The site on this YcaO domain-containing protein posed a mixed chemical problem: small hydrophobic side chains, acidic groups and exposed loop backbone lay close together. A binder had to cover the nonpolar surface without leaving polar groups stranded from water. The starting point was a helical minibinder of 78 residues. All structures and effects on binding described here were computed, not measured.

Target sequence: MKTTTGAIEATQEAVTELREALARAGITLPSLGLDVVTLAADPPRPLVELGCCTAETARLIAAALLPGEENRT

Starting binder sequence: SEELRREARRLVDKLIRLFKQGKRKEVRETLEDVAEDIKDSKPHLARKIKEAGKKLEKQKSEEVFELAAKEIGKRIAQ

Modelled complex:
Amino acid sequence: MKTTTGAIEATQEAVTELREALARAGITLPSLGLDVVTLAADPPRPLVELGCCTAETARLIAAALLPGEENRT
Amino acid sequence: SEELRREARRLVDKLIRLFKQGKRKEVRETLEDVAEDIKDSKPHLARKIKEAGKKLEKQKSEEVFELAAKEIGKRIAQ
């Protein structure tokens, strides 16, 4: 119980944390969530699915990861 | 949209009902139909849903099944 369901819950928490962090940077990953295939497996192997995004979105993510500048426009 | 959220909720309820009734093939068939319905608008998600349906047909845990079904619904409604 705790190992299977707990792993799923921890992975969902990571998705939520990532979505919120990206939102604070003004970034939306339109397909972010749990990977439904690995979630459906027996036993589940929960993974975060980042999905596809535009090149512009990828560059915004890269910029948000750089050290230094805060509150860029 | 609101319509997509209602449709997603109905899908999740149907999947859970089919699971509890032991109708495993119907779980897979339902998800294959969903994948076909969305393949033009969300081709990546459609492929994932079809593959997940194969695994959910064999899934024995109600708890895991419900979590997976609910995630599928969330992804459809995004």
């Amino acid at each position: 119980m705790k190992t299977t369901t707990g792993a799923i819950e921890a992975t969902q928490e990571a998705v939520t944390e990532l979505r919120e962090a990206l939102a604070r940077a003004g970034i939306t990953l339109p397909s972010l969530g749990l990977d439904v295939v690995t979630l459906a497996a027996d036993p589940p192997r929960p993974l975060v699915e980042l999905g596809c995004c535009t090149a512009e979105t990828a560059r915004l993510i890269a910029a948000a990861l750089l050290p230094g500048e805060e509150n860029r426009t | 949209s609101e319509e997509l959220r209602r449709e997603a909720r109905r899908l999740v309820d149907k999947l859970i009902r089919l699971f509890k009734q032991g109708k495993r093939k119907e779980v897979r068939e339902t998800l294959e139909d969903v994948a076909e319905d969305i393949k033009d608008s969300k081709p990546h998600l459609a492929r994932k849903i079809k593959e997940a349906g194969k695994k959910l047909e064999k899934q024995k845990s109600e708890e895991v099944f419900e979590l997976a079904a609910k995630e599928i619904g969330k992804r459809i409604a995004q």

The starting design, the initial running best, met the target mainly through its third and fourth helices. They covered the target's short helix from Val36 to Ala40 and reached the flanking loops, as well as Thr5 and Ile8.

Seemingly, the Q59E variant's predicted affinity was lower than that of the running best. The binder's loop residue Gln59 had hydrogen-bonded to the backbone of target Ala40 and Ala41, whereas glutamate only grazed them. Binder Lys55 also lost contact with Ala41. Glutamate has glutamine's shape but cannot donate a hydrogen bond to a carbonyl, which probably explained the loss.

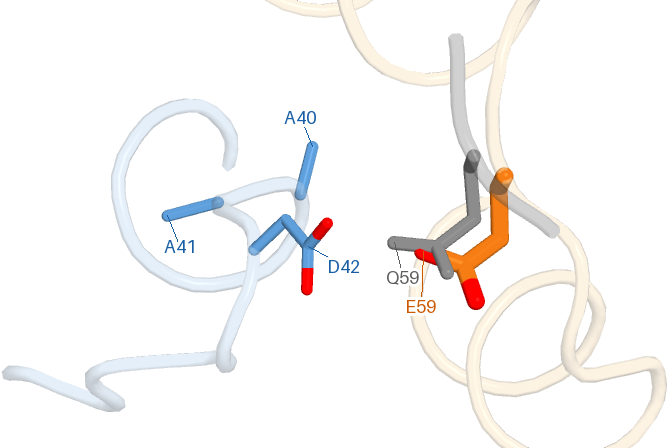
Q59E beside target Ala40, Ala41 and Asp42, with the old side chain gray, the new one orange and target residues blue. These views use one predicted model apiece and draw its polar contacts as dashes; the text goes by what most predictions agree on, which may be fewer bonds.

With K48I/V64G/A68D in place, predicted binding was far weaker than for the running best. Binder Lys48 had formed salt bridges with target Asp35 and Glu49, while Val64 and Ala68 had rested on target Pro44 and Leu39. No reliable pose emerged, so lost charge pairing, lost packing and a carboxylate beside leucine all remained possible causes.

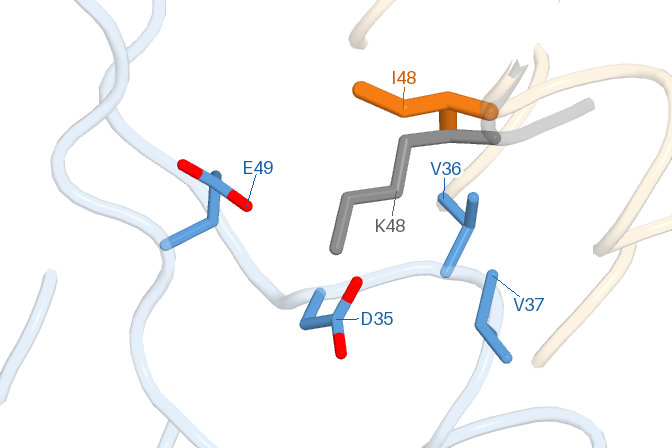
K48I near target Asp35, Val37 and Glu49, with the variant laid onto the earlier pose.

Should E51D/A52M/Q59Y be adopted, the prediction ran, the target would be held more weakly. Binder Glu51 and Ala52 had lain against target Val37 and Val36. The variant's placement was uncertain, but it shortened one packing residue, enlarged the other and removed the Gln59 amide.

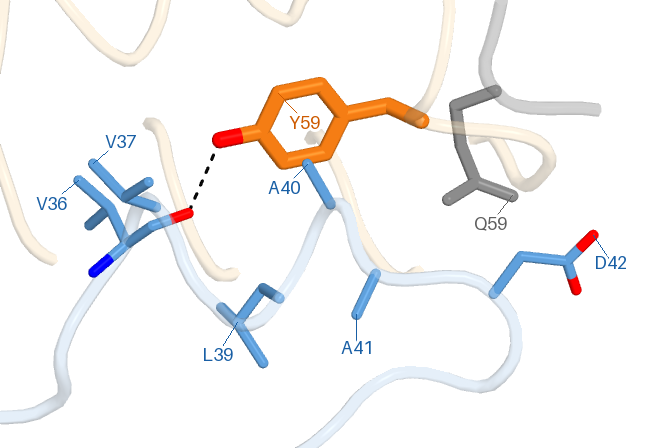
Q59Y near target Ala40, Ala41 and Asp42.

The K48I/Q59N/I72F variant's predicted binding underperformed the running best. Again the binder's Lys48 charge was gone. Asparagine may have been too short to replace Gln59, and phenylalanine too bulky where Ile72 had met target Val36, but no dependable pose was available to check either idea.

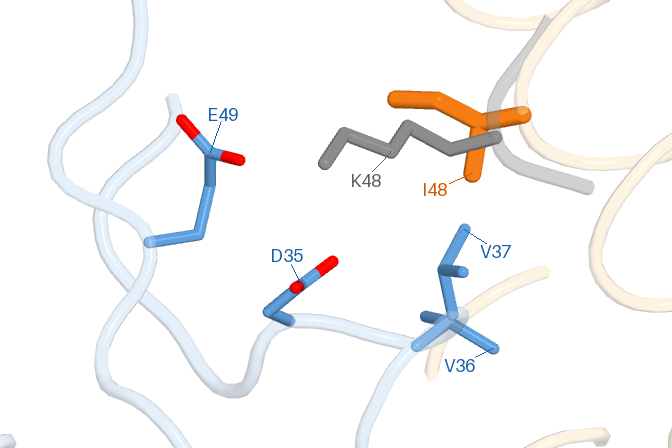
K48I near target Asp35, Val37 and Glu49.

H44N/E63R/E71M in the binder: likely a poorer binder than the running best, by prediction. Binder His44 had only brushed target Glu49, and Glu63 had hydrogen-bonded to target Thr5. Binder Glu71 had bonded to the backbone of target Leu34 while lying across Leu34, Val36 and Leu39. Methionine could plausibly mimic that packing but not the bond, though the new contacts were unresolved.

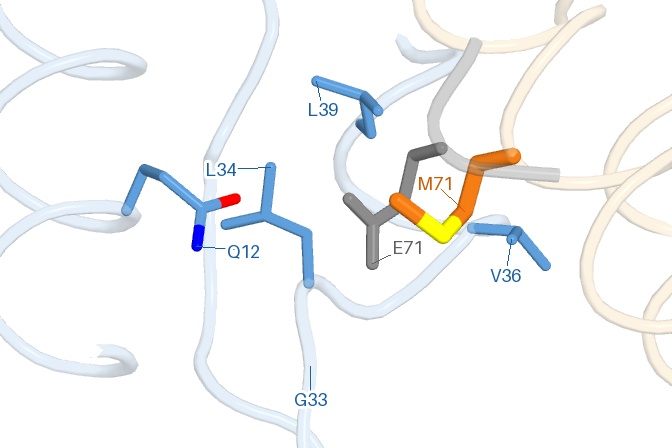
E71M near target Leu34, Val36 and Leu39.

Binding was next computed for E71R/I72Q/Q78V, and the result was a large loss relative to the running best. The mutations reversed the charge at binder position 71, put a polar group where Ile72 had covered target Val36, and removed Gln78's hydrogen bond to the backbone of target Leu32. The model could not place this variant with confidence.

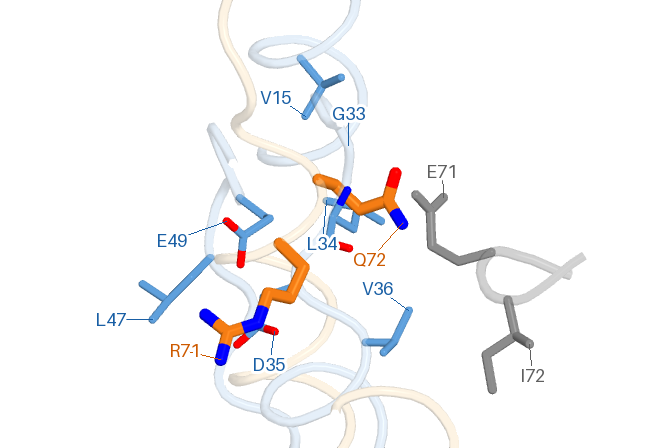
E71R and I72Q near target Leu34, Asp35 and Val36, with the variant laid onto the earlier pose.

The E71Y/R75Q/Q78Y variant's modelled affinity appeared lower than that of the running best. All three original binder residues had hydrogen-bonded to the backbone of the target's Ser31 to Leu34 loop. Changing them together may have loosened that edge, but the pose was too uncertain to show it.

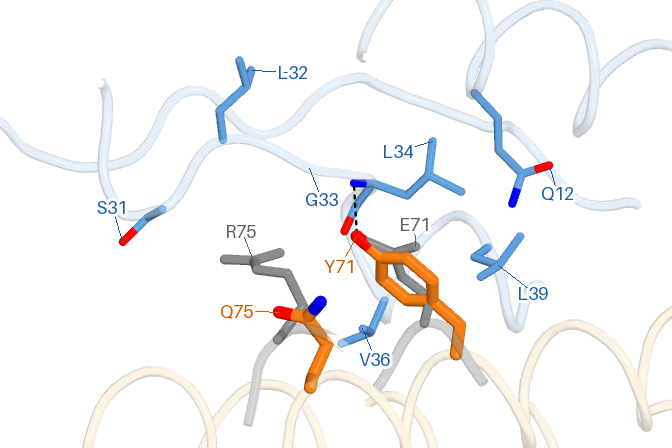
E71Y and R75Q near target Ser31, Leu32 and Leu34.

With L67Y in place, predicted binding was stronger than for the running best. Binder Leu67 had touched only target Ile8. Tyrosine kept that contact, extended to Thr5 and hydrogen-bonded to Glu9. A ring tipped with a hydroxyl apparently suited this partly nonpolar, partly acidic helix face. The variant became the running best.

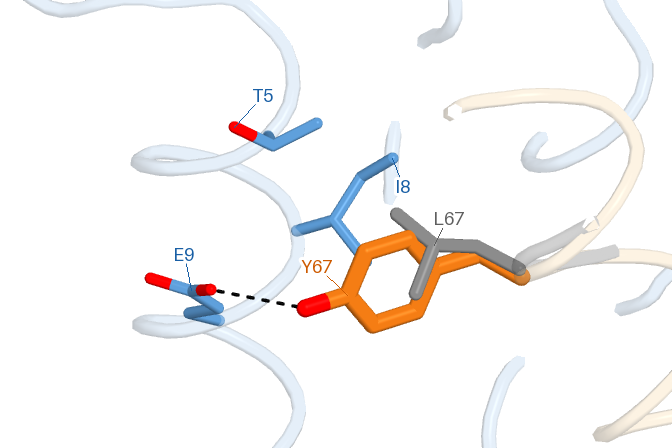
L67Y against target Thr5, Ile8 and Glu9.

If A52L/V64T/Q78L were adopted, the target was expected to be held far more weakly. Leucine added bulk where binder Ala52 had met target Val36, threonine added polarity by target Pro44, and position 78 lost its amide near target Ser31 and Leu32. No trustworthy pose distinguished these effects.

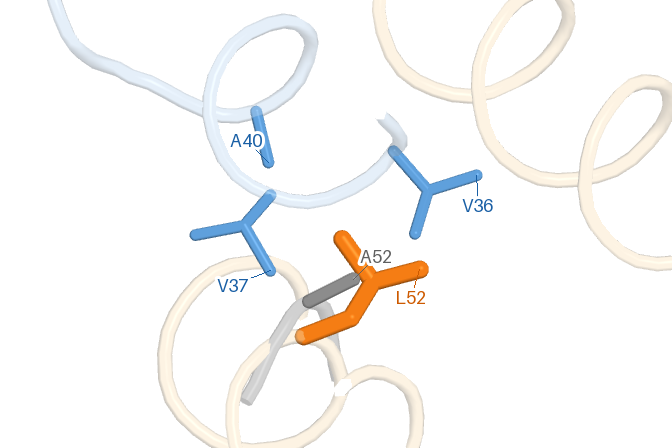
A52L, from the triple variant, near target Val36, Val37 and Ala40.

The single A52L variant's predicted binding fell far short of the running best. This mutation alone was enough to leave the pose undetermined. Binder Ala52 probably sat so close to target Val36 that a larger side chain held the helices apart, consistent with the earlier methionine variant.

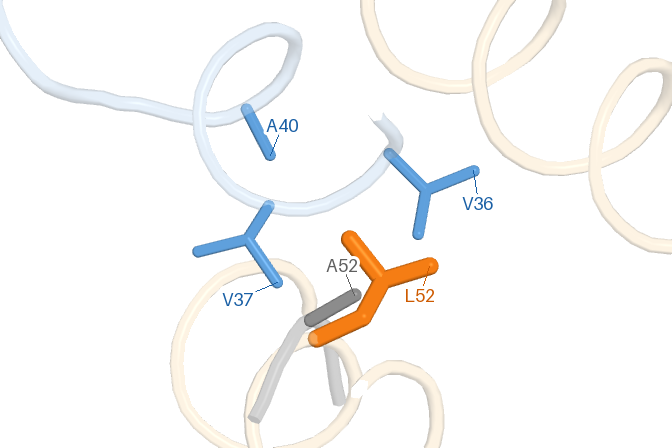
A52L alone, near target Val36, Val37 and Ala40.

A52W/Y67A/E71F in the binder: predicted to bind much more poorly than the running best. Tryptophan presumably crowded target Val36, while the binder gave up both the Tyr67 ring and Glu71's backbone hydrogen bond. The replacements had no reliable contacts to inspect.

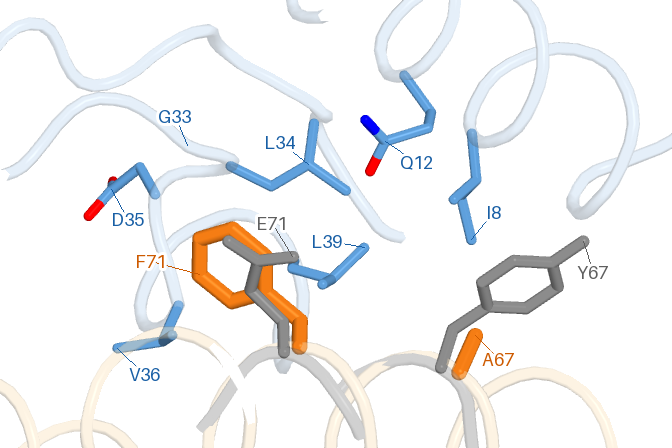
E71F and Y67A near target Ile8, Leu34 and Val36, with the variant laid onto the earlier pose.

For A52Y/Y67N/A68W, the computed result was a large loss of binding relative to the running best. Aromatic rings replaced binder alanines that had fitted against target Val36, Leu39 and Ala40, and asparagine offered less surface than Tyr67. Crowding was a reasonable inference, though the pose was unsettled.

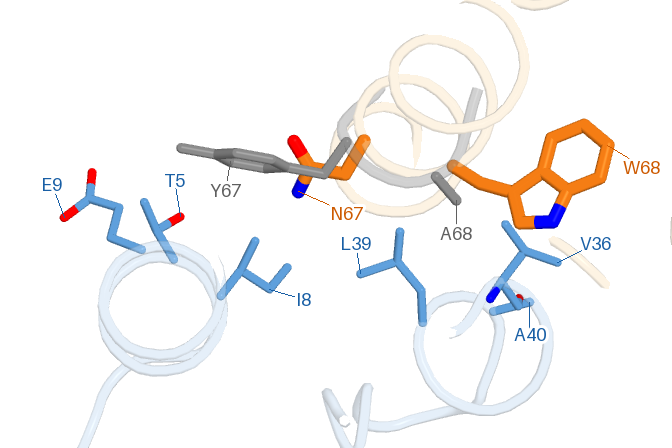
Y67N and A68W near target Ile8, Glu9, Leu39 and Ala40.

Seemingly, the E62V/V64T/R75Q variant's predicted affinity was about the same as that of the running best. Binder position 62 made no lasting contact either way, and Thr64 still rested on target Pro44. Gln75 kept Arg75's bond to the target Leu34 backbone but lost Ser31 and Glu49. Binder Gln78 also released target Leu32, while binder Lys74 gained a hydrogen bond to target Gln12, perhaps compensating. The variant was not carried forward.

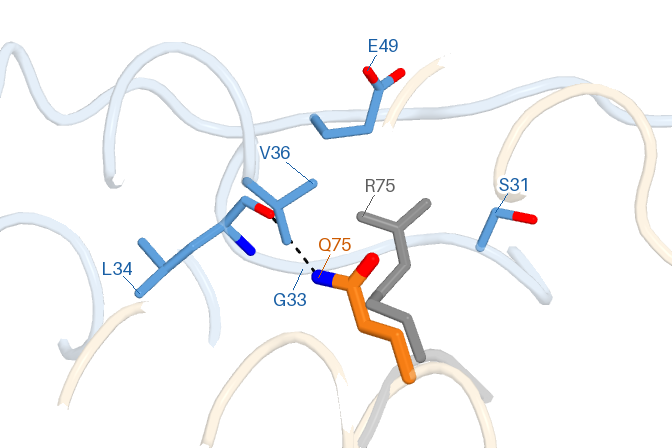
R75Q, from the E62V/V64T/R75Q variant, near target Ser31, Leu34 and Glu49.

With L56M/E63I/R75Q in place, modelled binding was stronger than for the running best. Binder Met56 covered target Ala40 as leucine had, Ile63 barely reached target Thr5, and Gln75 again kept only the Leu34 backbone bond. Binder Tyr67 newly touched target Gln12. These contacts did not clearly explain the gain, and no mutation could be credited alone. All three were carried forward.

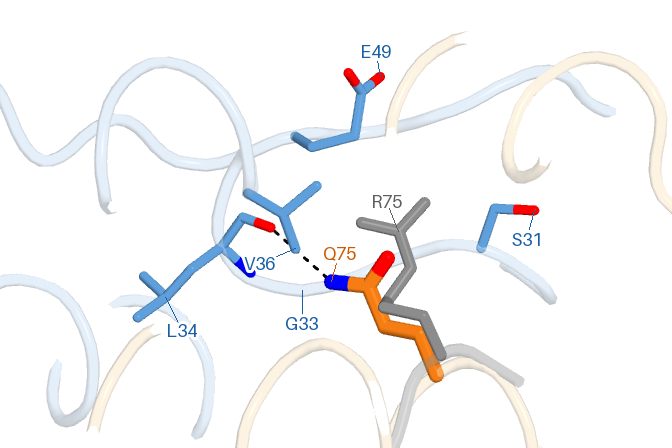
R75Q, from the L56M/E63I/R75Q variant, near target Ser31, Leu34 and Glu49.

Were I63N/A68F/E71W adopted, the predicted hold on the target would be far weaker. Here the binder shifted. Asn63 lost Ile63's light touch on target Thr5, and Phe68 and Trp71 both met target Val36, giving up their predecessors' contacts with Ala40, Leu34 and Leu39. Binder Tyr67 moved over to Leu34, and Gln59 lost its backbone bonds. The two rings probably could not fit the original arrangement.

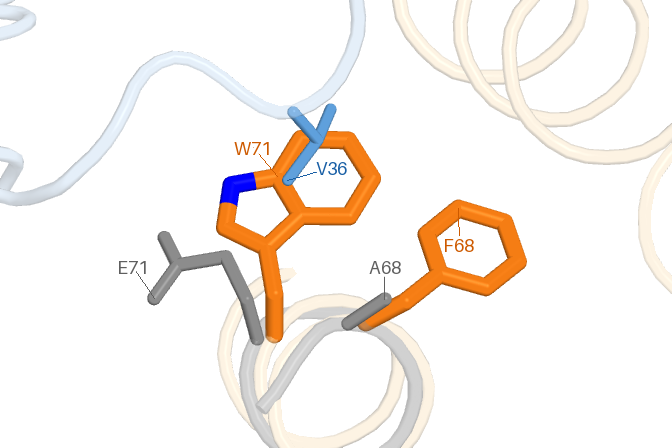
E71W and A68F by target Val36, with the old binder laid onto the new pose.

The H44R/K55N/E62L variant's predicted binding outperformed the running best. Binder Arg44 formed a salt bridge with target Glu49, which histidine had scarcely reached. Asn55 exchanged lysine's packing on target Val37 for a hydrogen bond to its backbone, still touching Ala40 and Ala41. Leu62 stayed out of steady contact, and binder Tyr67 added packing on target Glu9. Either new polar interaction could have helped. This variant became the running best.

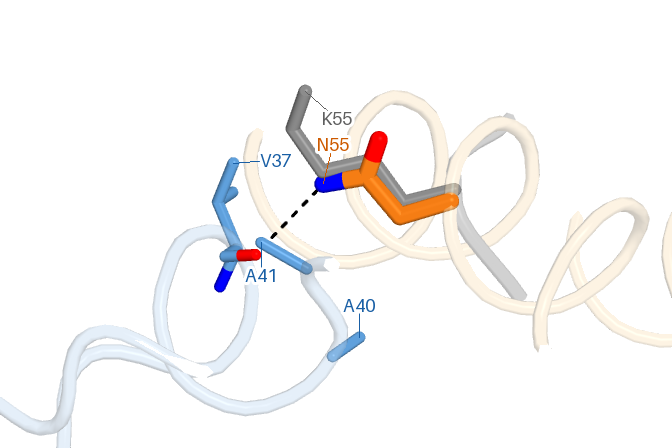
K55N beside target Val37, Ala40 and Ala41.

R44H/K48Y/I63V in the binder: likely a far poorer binder than the running best, according to the model. The mutations removed the basic pair facing target Asp35 and Glu49 and trimmed the side chain by target Thr5. Lost charge pairing was a plausible cause, although no firm pose confirmed it.

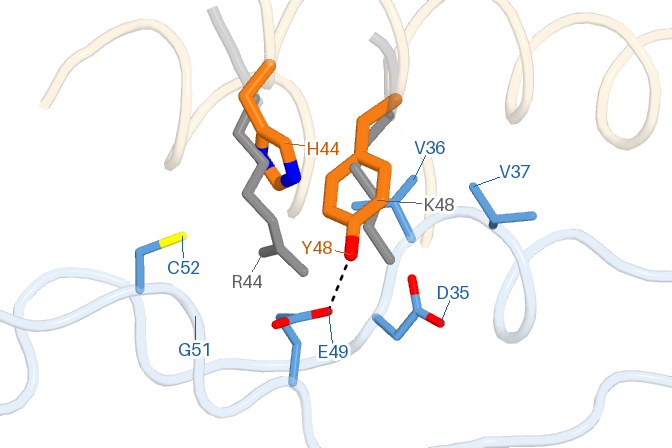
K48Y and R44H near target Asp35, Val37 and Glu49.

The best design overall therefore carried H44R/K55N/L56M/E62L/E63I/L67Y/R75Q. It was predicted to bind far better than the start, with a confidently modelled interface.

Final binder sequence: SEELRREARRLVDKLIRLFKQGKRKEVRETLEDVAEDIKDSKPRLARKIKEAGKNMEKQKSLIVFEYAAKEIGKQIAQ

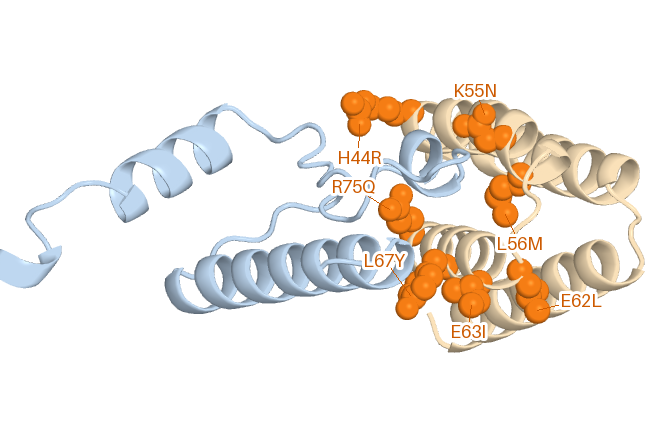
The final complex, with the target pale blue, the binder pale orange and the mutated side chains as orange spheres.

The predictions favored a close fit over the target's Val36 to Ala40 helix, with small side chains at binder positions 52 and 68 and aliphatic ones at 56 and 72. Around this core they favored Arg44 and Lys48 facing the target's acidic patch at Asp35 and Glu49, and Tyr67 across target Thr5, Ile8, Glu9 and Gln12. Exposed target backbone was met by polar binder residues: Asn55 at Val37, Gln59 at Ala40 and Ala41, and Glu71 and Gln75 at Leu34. Binder positions 62 to 64 and 75 appeared more tolerant. The clearest things to avoid were bulk at 52 and a carboxylate at 59. Every variant replacing Lys48, Ala68, Glu71 or Ile72 also fared worse, though always alongside other mutations.